The target is the bacterial small ribosomal subunit protein bS16.

Target sequence: MATVAIRLKRMGTKKKPHNRIIVIDRQRARDGRAIEEVGYYDASKQPPLVKMDVERIRYWVSQGAACSPTVKTLFKRYVAAGAGTAPAA

Starting nanobody, numbered sequentially along the chain: QVQLQESGGGLVQSGGSLRLSCAASRNNVFFASMGWYRQAPGNQRELVASIDSDDDIKYVDSVKGRFTISRDIAENTVYLQMNSLNPEDTAVYYCKGRRIYGGEEVDYWGKGTQVTVSS

The predicted pose of the binder on its target:
């Protein structure tokens, strides 16, 4: 069924671990290469740094992509914090 | 449409400093990396500095120790602190952002800002 997922990919160095938020096709067997990179999450920051491309995430969800539990939680919080309210005018 | 806009260019005497800024027009886009390129008259555009989302930084040799790149991921902004400027640094400086979008790397460029270093 859902062959596309949105999940965290752990990145960074031993000193600066963090996550990219990626869209992947689960049926790509070999290198797990991302279809898109749609965000960033660094839990070590205070407050935690979250950046999400809301429009692209909503697009992929509308196409049936499965979000990991952590991505669902982050997205809900990000949208609730007014990510869509920063319109310039 | 995402647009990148540079600021902070200008005329400065040799040995002086400038700070360039580049911001995206919309916060709804994630760039996998951002960077600065420059082009002097008669030359090809060259990389000056780049930074990706996990703070891996690259500099061209001629600016190491004098220029510092930094990024604010939340604000979609990249900066270039330029110290100890010399006339060889005179160029139009361009901001670049790179997305991983639709399975491809897509580059976005700013319009450029002039930096002129007088002797």

All structures and changes in binding described here are computed predictions, not measurements.

The first candidate combines S53W in CDR2 with G103I in CDR3. The binder's Ser53 hydrogen-bonds to target Arg20 and rests against Tyr40, while Gly103 pairs backbone to backbone with target Ile35. The candidate ranks far lower than the starting design, which remains the parent sequence. No reliable binding pose emerges. Both mutations add bulk where a small residue meets a target strand, so crowding is plausible at either site.

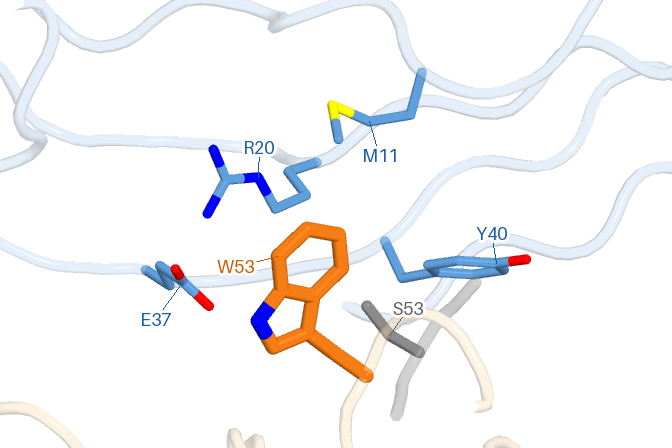
S53W is shown with target Met11, Arg20, Glu37 and Tyr40, with the old side chain gray, the new one orange and target residues blue. Throughout, dashed lines are the polar contacts of just the one model drawn; the text counts only contacts that most of the models share.

F30K changes a CDR1 phenylalanine that lies across the target strand from Glu37 to Tyr40. It is predicted to weaken binding greatly, and the nanobody cannot be placed with confidence. A flexible, charged lysine is probably a poor substitute for a flat ring covering this surface.

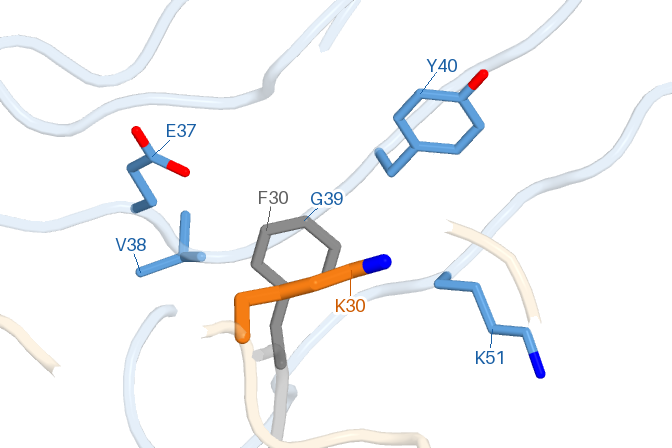
F30K is shown with target Glu37, Val38, Gly39, Tyr40 and Lys51.

S53Y returns to the serine that touches target Arg20 and Tyr40. This candidate ranks lower. Tyr53 leans on target Arg20 and makes a backbone hydrogen bond with His18, but elsewhere the binder's Arg99 loses its salt bridge to target Asp53, and Ile73 leaves target Lys51. Fitting the ring seems to shift the nanobody at the expense of other contacts.

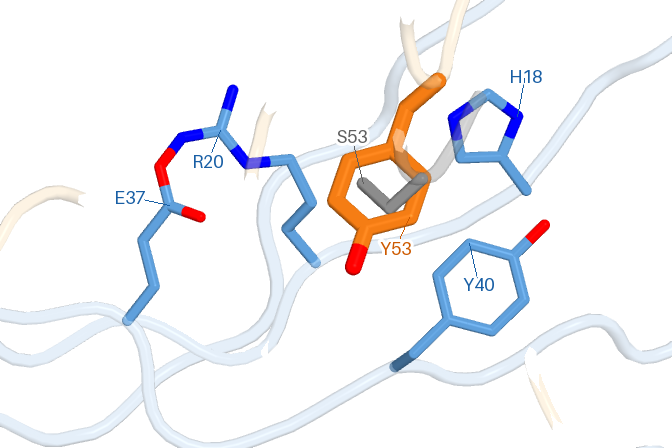
S53Y is shown with target His18, Arg20, Glu37 and Tyr40.

The next candidate pairs D54A with Y101D. Asp54 in CDR2 touches target His18 and forms a salt bridge with Arg20, and Tyr101 in CDR3 lies against target Arg56. Together the mutations are expected to hurt badly, and the modelled pose is uncertain. Alanine cannot form the salt bridge, and the new aspartate may be repelled by the target's nearby Glu36, but the two effects cannot be separated.

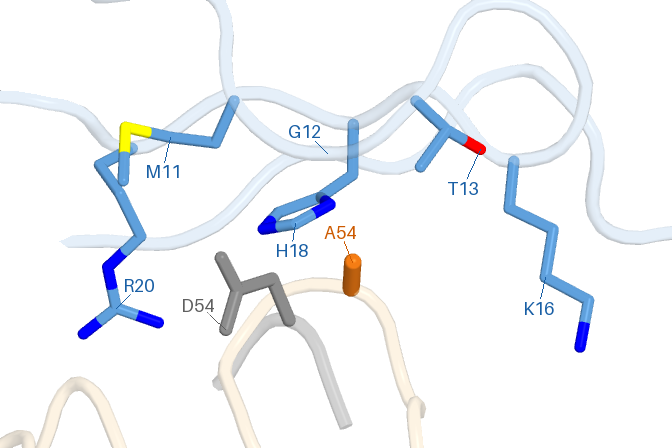
D54A is shown with target Met11, Gly12, Thr13, Lys16, His18 and Arg20.

N28D and Y101R come next. Asn28 in CDR1 only grazes target Asp53, and Tyr101 contacts target Arg56. The pair is predicted to strengthen binding and becomes the new parent sequence. Asp28 sits against target Val54, in a helix, and the two share a backbone hydrogen bond. The binder's Phe30 also gains a backbone hydrogen bond with target Asp53. Arg101 stays beside target Arg56 despite their like charges, while Arg99 moves away from it. Closer seating of CDR1 may explain the gain, although neither mutation is tested alone.

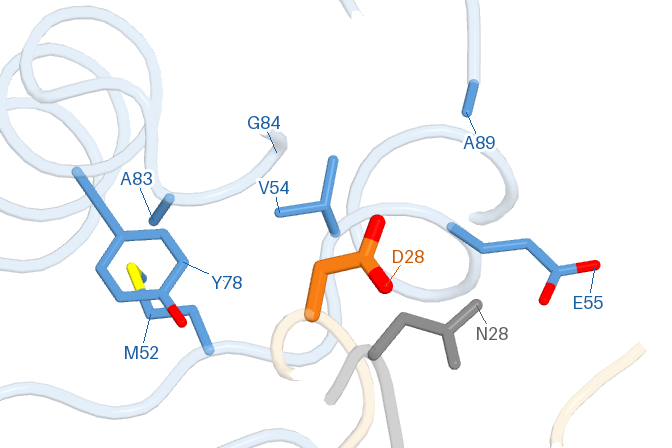
N28D is shown with target Met52, Val54, Glu55, Tyr78, Ala83, Gly84 and Ala89.

Another candidate carries F30L and G102N. Phe30 now covers target Glu37 through Tyr40 and reaches Lys51 and Asp53, while Gly102 in CDR3 makes a backbone hydrogen bond with target Glu36. The change is predicted to destabilize the complex. Asn102 keeps that bond and adds backbone pairing with target Ile35, but Leu30 touches only target Arg20 and Gly39, and Asp28 comes away from target Val54. The shrunken CDR1 contact looks the likelier cause.

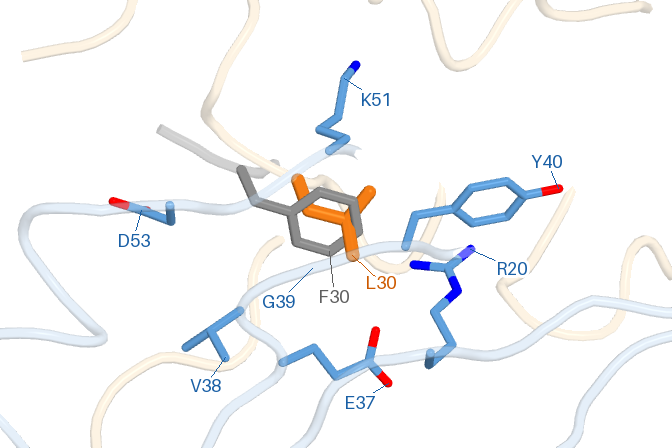
F30L is shown with target Arg20, Glu37, Val38, Gly39, Tyr40, Lys51 and Asp53.

R99F replaces the CDR3 arginine that forms a salt bridge with target Asp53. The result ranks far lower than the parent sequence. Phe99 hardly reaches the aspartate, and the binder also loses the contacts of Asp28 with target Val54 and Ile100 with target Glu37. An uncharged ring offers little to this acidic spot, and the salt bridge may have been steadying both loops.

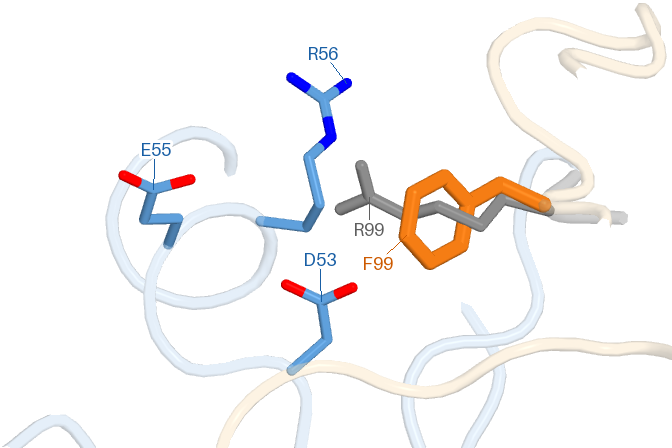
R99F is shown with target Asp53, Glu55 and Arg56.

F30L is then tried alone, again replacing the ring that spans the target from Glu37 to Tyr40 and on to Lys51 and Asp53. It is predicted to weaken binding, so it needs no help from G102N to do harm. Leu30 again meets only target Arg20 and Gly39, Asp28 lets go of target Val54, and the binder's Arg71 ends up near the like-charged target Arg20. New backbone hydrogen bonds from Phe31 and Ile73 do not compensate. Being hydrophobic is evidently not enough here, and the ring's shape probably matters.

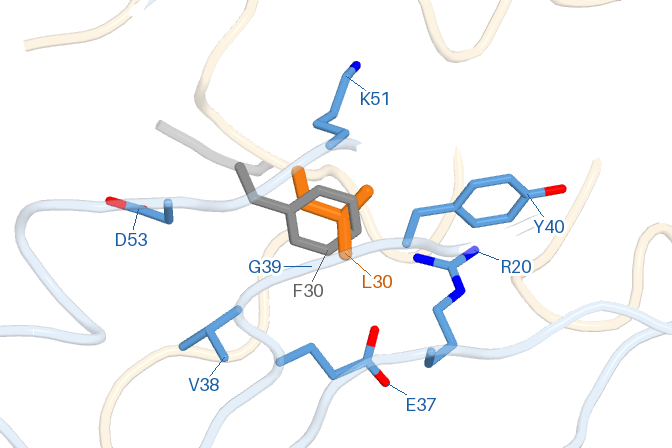
F30L is shown with target Arg20, Glu37, Val38, Gly39, Tyr40, Lys51 and Asp53.

F30W and R99Y alter two residues that both contact target Asp53, Phe30 at the edge of its broad footprint and Arg99 through its salt bridge. This combination is predicted to destabilize the complex severely. Trp30 keeps most of the footprint but loses Asp53, Tyr99 finds no lasting partner, and Asp28 parts from target Val54. Given the outcome of R99F, the missing charge could account for the drop, which leaves tryptophan's own effect unknown.

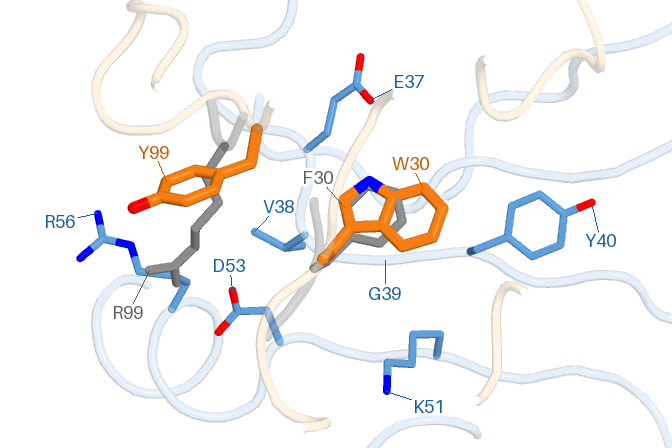
F30W and R99Y are shown with target Glu37, Val38, Gly39, Tyr40, Lys51, Asp53 and Arg56.

Within CDR3, R99K changes the salt-bridge partner of target Asp53, and R101S changes the arginine lying against target Arg56. The candidate ranks lower. Lys99 preserves the salt bridge, and Ser101 turns to hydrogen-bond with target Glu36. Removing the like-charge pairing thus brings no net benefit here. Arginine's long side chain and broad charged tip may be useful at either position.

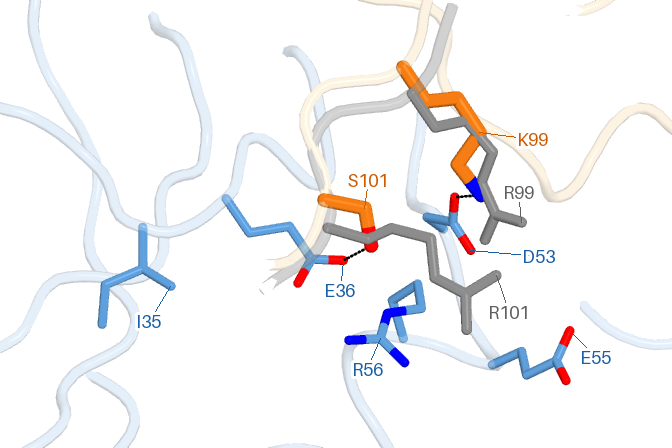
R99K and R101S are shown with target Ile35, Glu36, Asp53, Glu55 and Arg56.

S53F puts a phenylalanine in place of the CDR2 serine, which began beside target Arg20 and Tyr40. A large loss of binding is predicted. Phe53 contacts target Arg20, Glu37 and Tyr40, but the binder's Ile100 loses its backbone pairing with Glu37. Every aromatic residue tried here belongs to a poorer candidate, suggesting that a ring wedges the nanobody away from the target's strands.

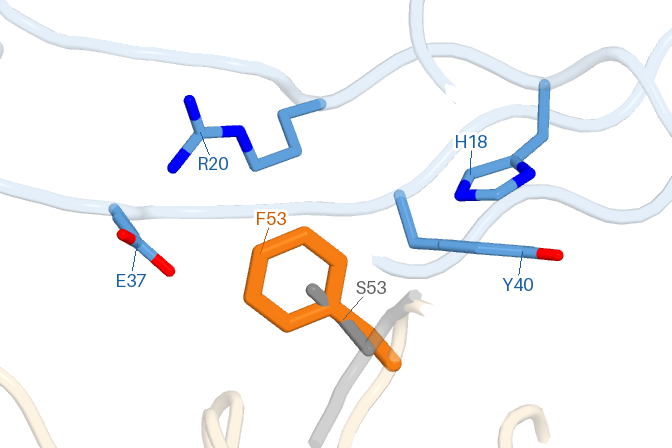
S53F is shown with target His18, Arg20, Glu37 and Tyr40.

R101S appears again, now with G103R. In the parent sequence, Arg101 rests on target Arg56, and the backbone of Gly103 bonds to that of target Ile35. The two mutations are expected to hurt. Ser101 hydrogen-bonds to target Arg56, while Arg103 loses the backbone pairing and merely brushes Ile35. Glycine may allow an approach or a backbone conformation that larger residues cannot, though the serine could share the blame.

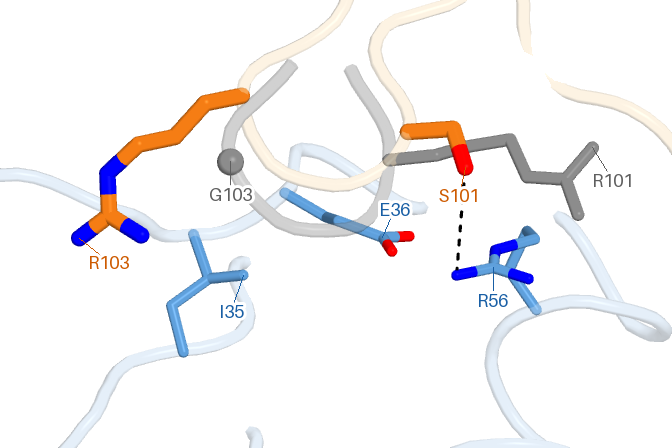
R101S and G103R are shown with target Ile35, Glu36 and Arg56.

D54E and R99K both conserve charge. Asp54 touches target Met11, hydrogen-bonds to His18 and forms a salt bridge with Arg20, while Arg99 pairs with target Asp53. The candidate falls far below the parent sequence in rank. Lys99 again holds its salt bridge, but Glu54 retains only the Met11 contact. The extra methylene probably carries the carboxylate out of position, although the lysine may also contribute to the loss.

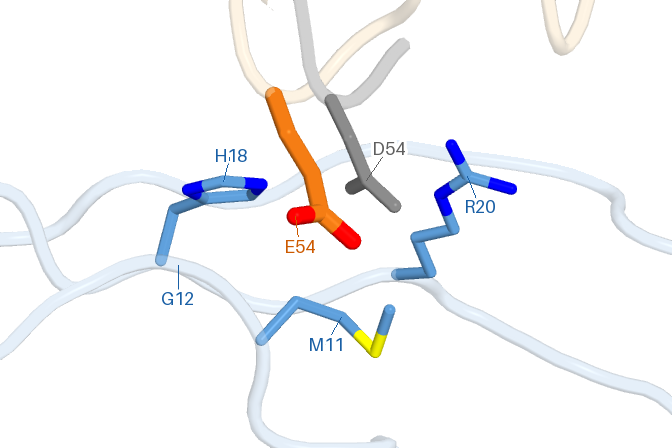
D54E is shown with target Met11, Gly12, His18 and Arg20.

The following candidate joins A32P in CDR1 to I100L in CDR3. Ala32 just skims target Glu37, while Ile100 contacts target Glu36 and Glu37 and pairs with the latter's backbone. These mutations are predicted to stabilize the complex, and both enter the parent sequence. Pro32 settles against target Glu37, and Leu100 shifts to Ile35 and Glu36, giving up the backbone pairing. The binder's Asn27 now reaches Gly84 and Thr85 in the target's C-terminal tail, though Asp28 and Phe30 each lose some contact. Proline may stiffen CDR1 in a useful shape, or leucine may fit the strand better.

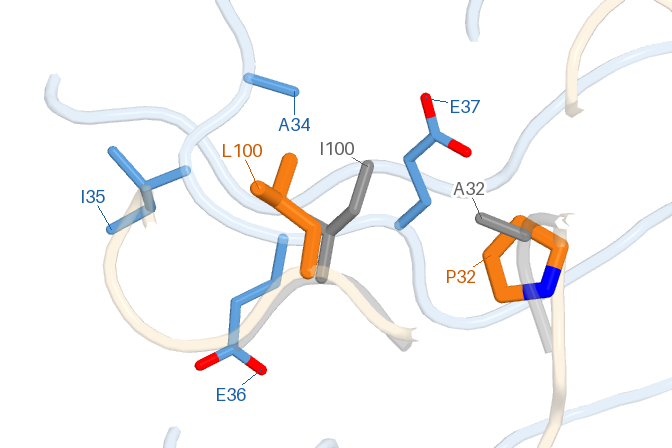
A32P and I100L are shown with target Ala34, Ile35, Glu36 and Glu37.

D52N removes the charge from a CDR2 aspartate that has no consistent contact with the target. It ranks higher and is carried forward. Asn52 makes only glancing contact with target Arg20, and the binder's Asp54 draws against target His18, while Asn27, Phe30 and Ile73 each give up a contact. These changes do not clearly explain the gain. One possibility is that a neutral residue is better tolerated near the acidic stretch around target Glu37.

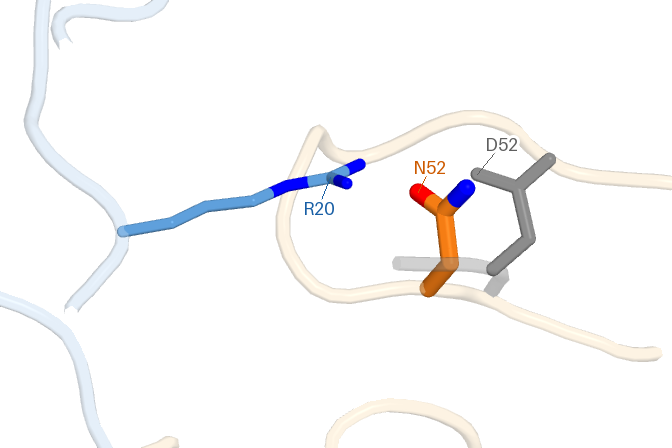
D52N is shown with target Arg20.

N27T alters the CDR1 asparagine that makes a backbone hydrogen bond with target Lys51, touches Gly84 and hydrogen-bonds to the backbone of Thr85. The mutation is predicted to weaken binding. Thr27 keeps the Lys51 bond, and Phe30 regains target Tyr40, but the contacts from position 27 to the tail disappear. The shorter, branched threonine probably cannot reach as far as asparagine's amide.

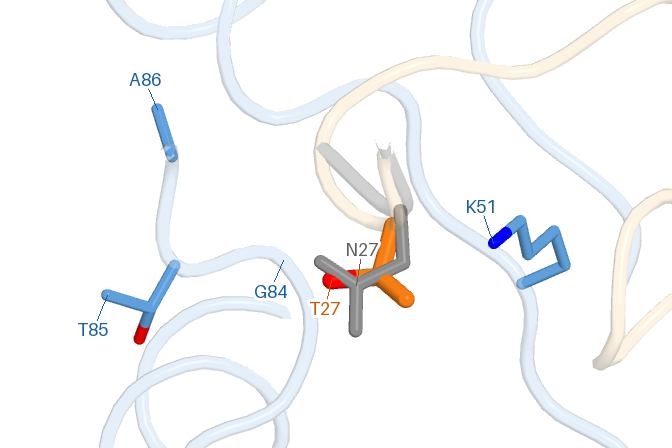
N27T is shown with target Lys51, Gly84, Thr85 and Ala86.

The best design is therefore the parent sequence carrying N28D, A32P, D52N, I100L and Y101R. It ranks far higher than the starting nanobody, and its interface is predicted with confidence.

Final sequence: QVQLQESGGGLVQSGGSLRLSCAASRNDVFFPSMGWYRQAPGNQRELVASINSDDDIKYVDSVKGRFTISRDIAENTVYLQMNSLNPEDTAVYYCKGRRLRGGEEVDYWGKGTQVTVSS

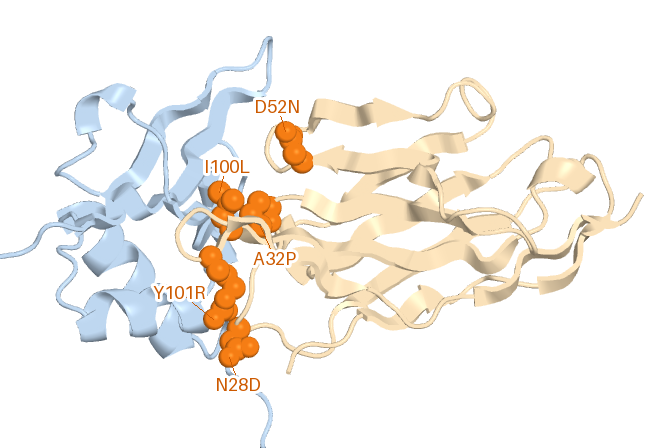
The whole final complex is shown with the target pale blue, the binder pale orange and the side chains that differ from the start as orange spheres.

Against bS16, the predictions favor a binder that covers the strand from target Ile35 to Tyr40 and holds a charged anchor on each side. Phenylalanine at binder position 30 provides the central cover. Asp54 supplies a short acidic side chain for target His18 and Arg20, and Arg99 supplies a positive charge for target Asp53 and Glu55. Position 53 appears to need a small polar residue such as serine, which hydrogen-bonds to target Glu37 in the final model. Gly103 keeps the backbone close to target Ile35, and Asn27 reaches the target's tail.

The favored design also has Asp28 at the target helix, Pro32 and Leu100 along the strand, and Arg101 beside target Arg56, though these arrived in pairs and their individual value is unknown. At position 52, neutral asparagine is preferred to aspartate. The predictions argue against aromatic rings at 53 or 99, leucine or lysine at 30, and threonine at 27. Less certainly, they also discourage bulk at 103 and any change in length or charge at 54.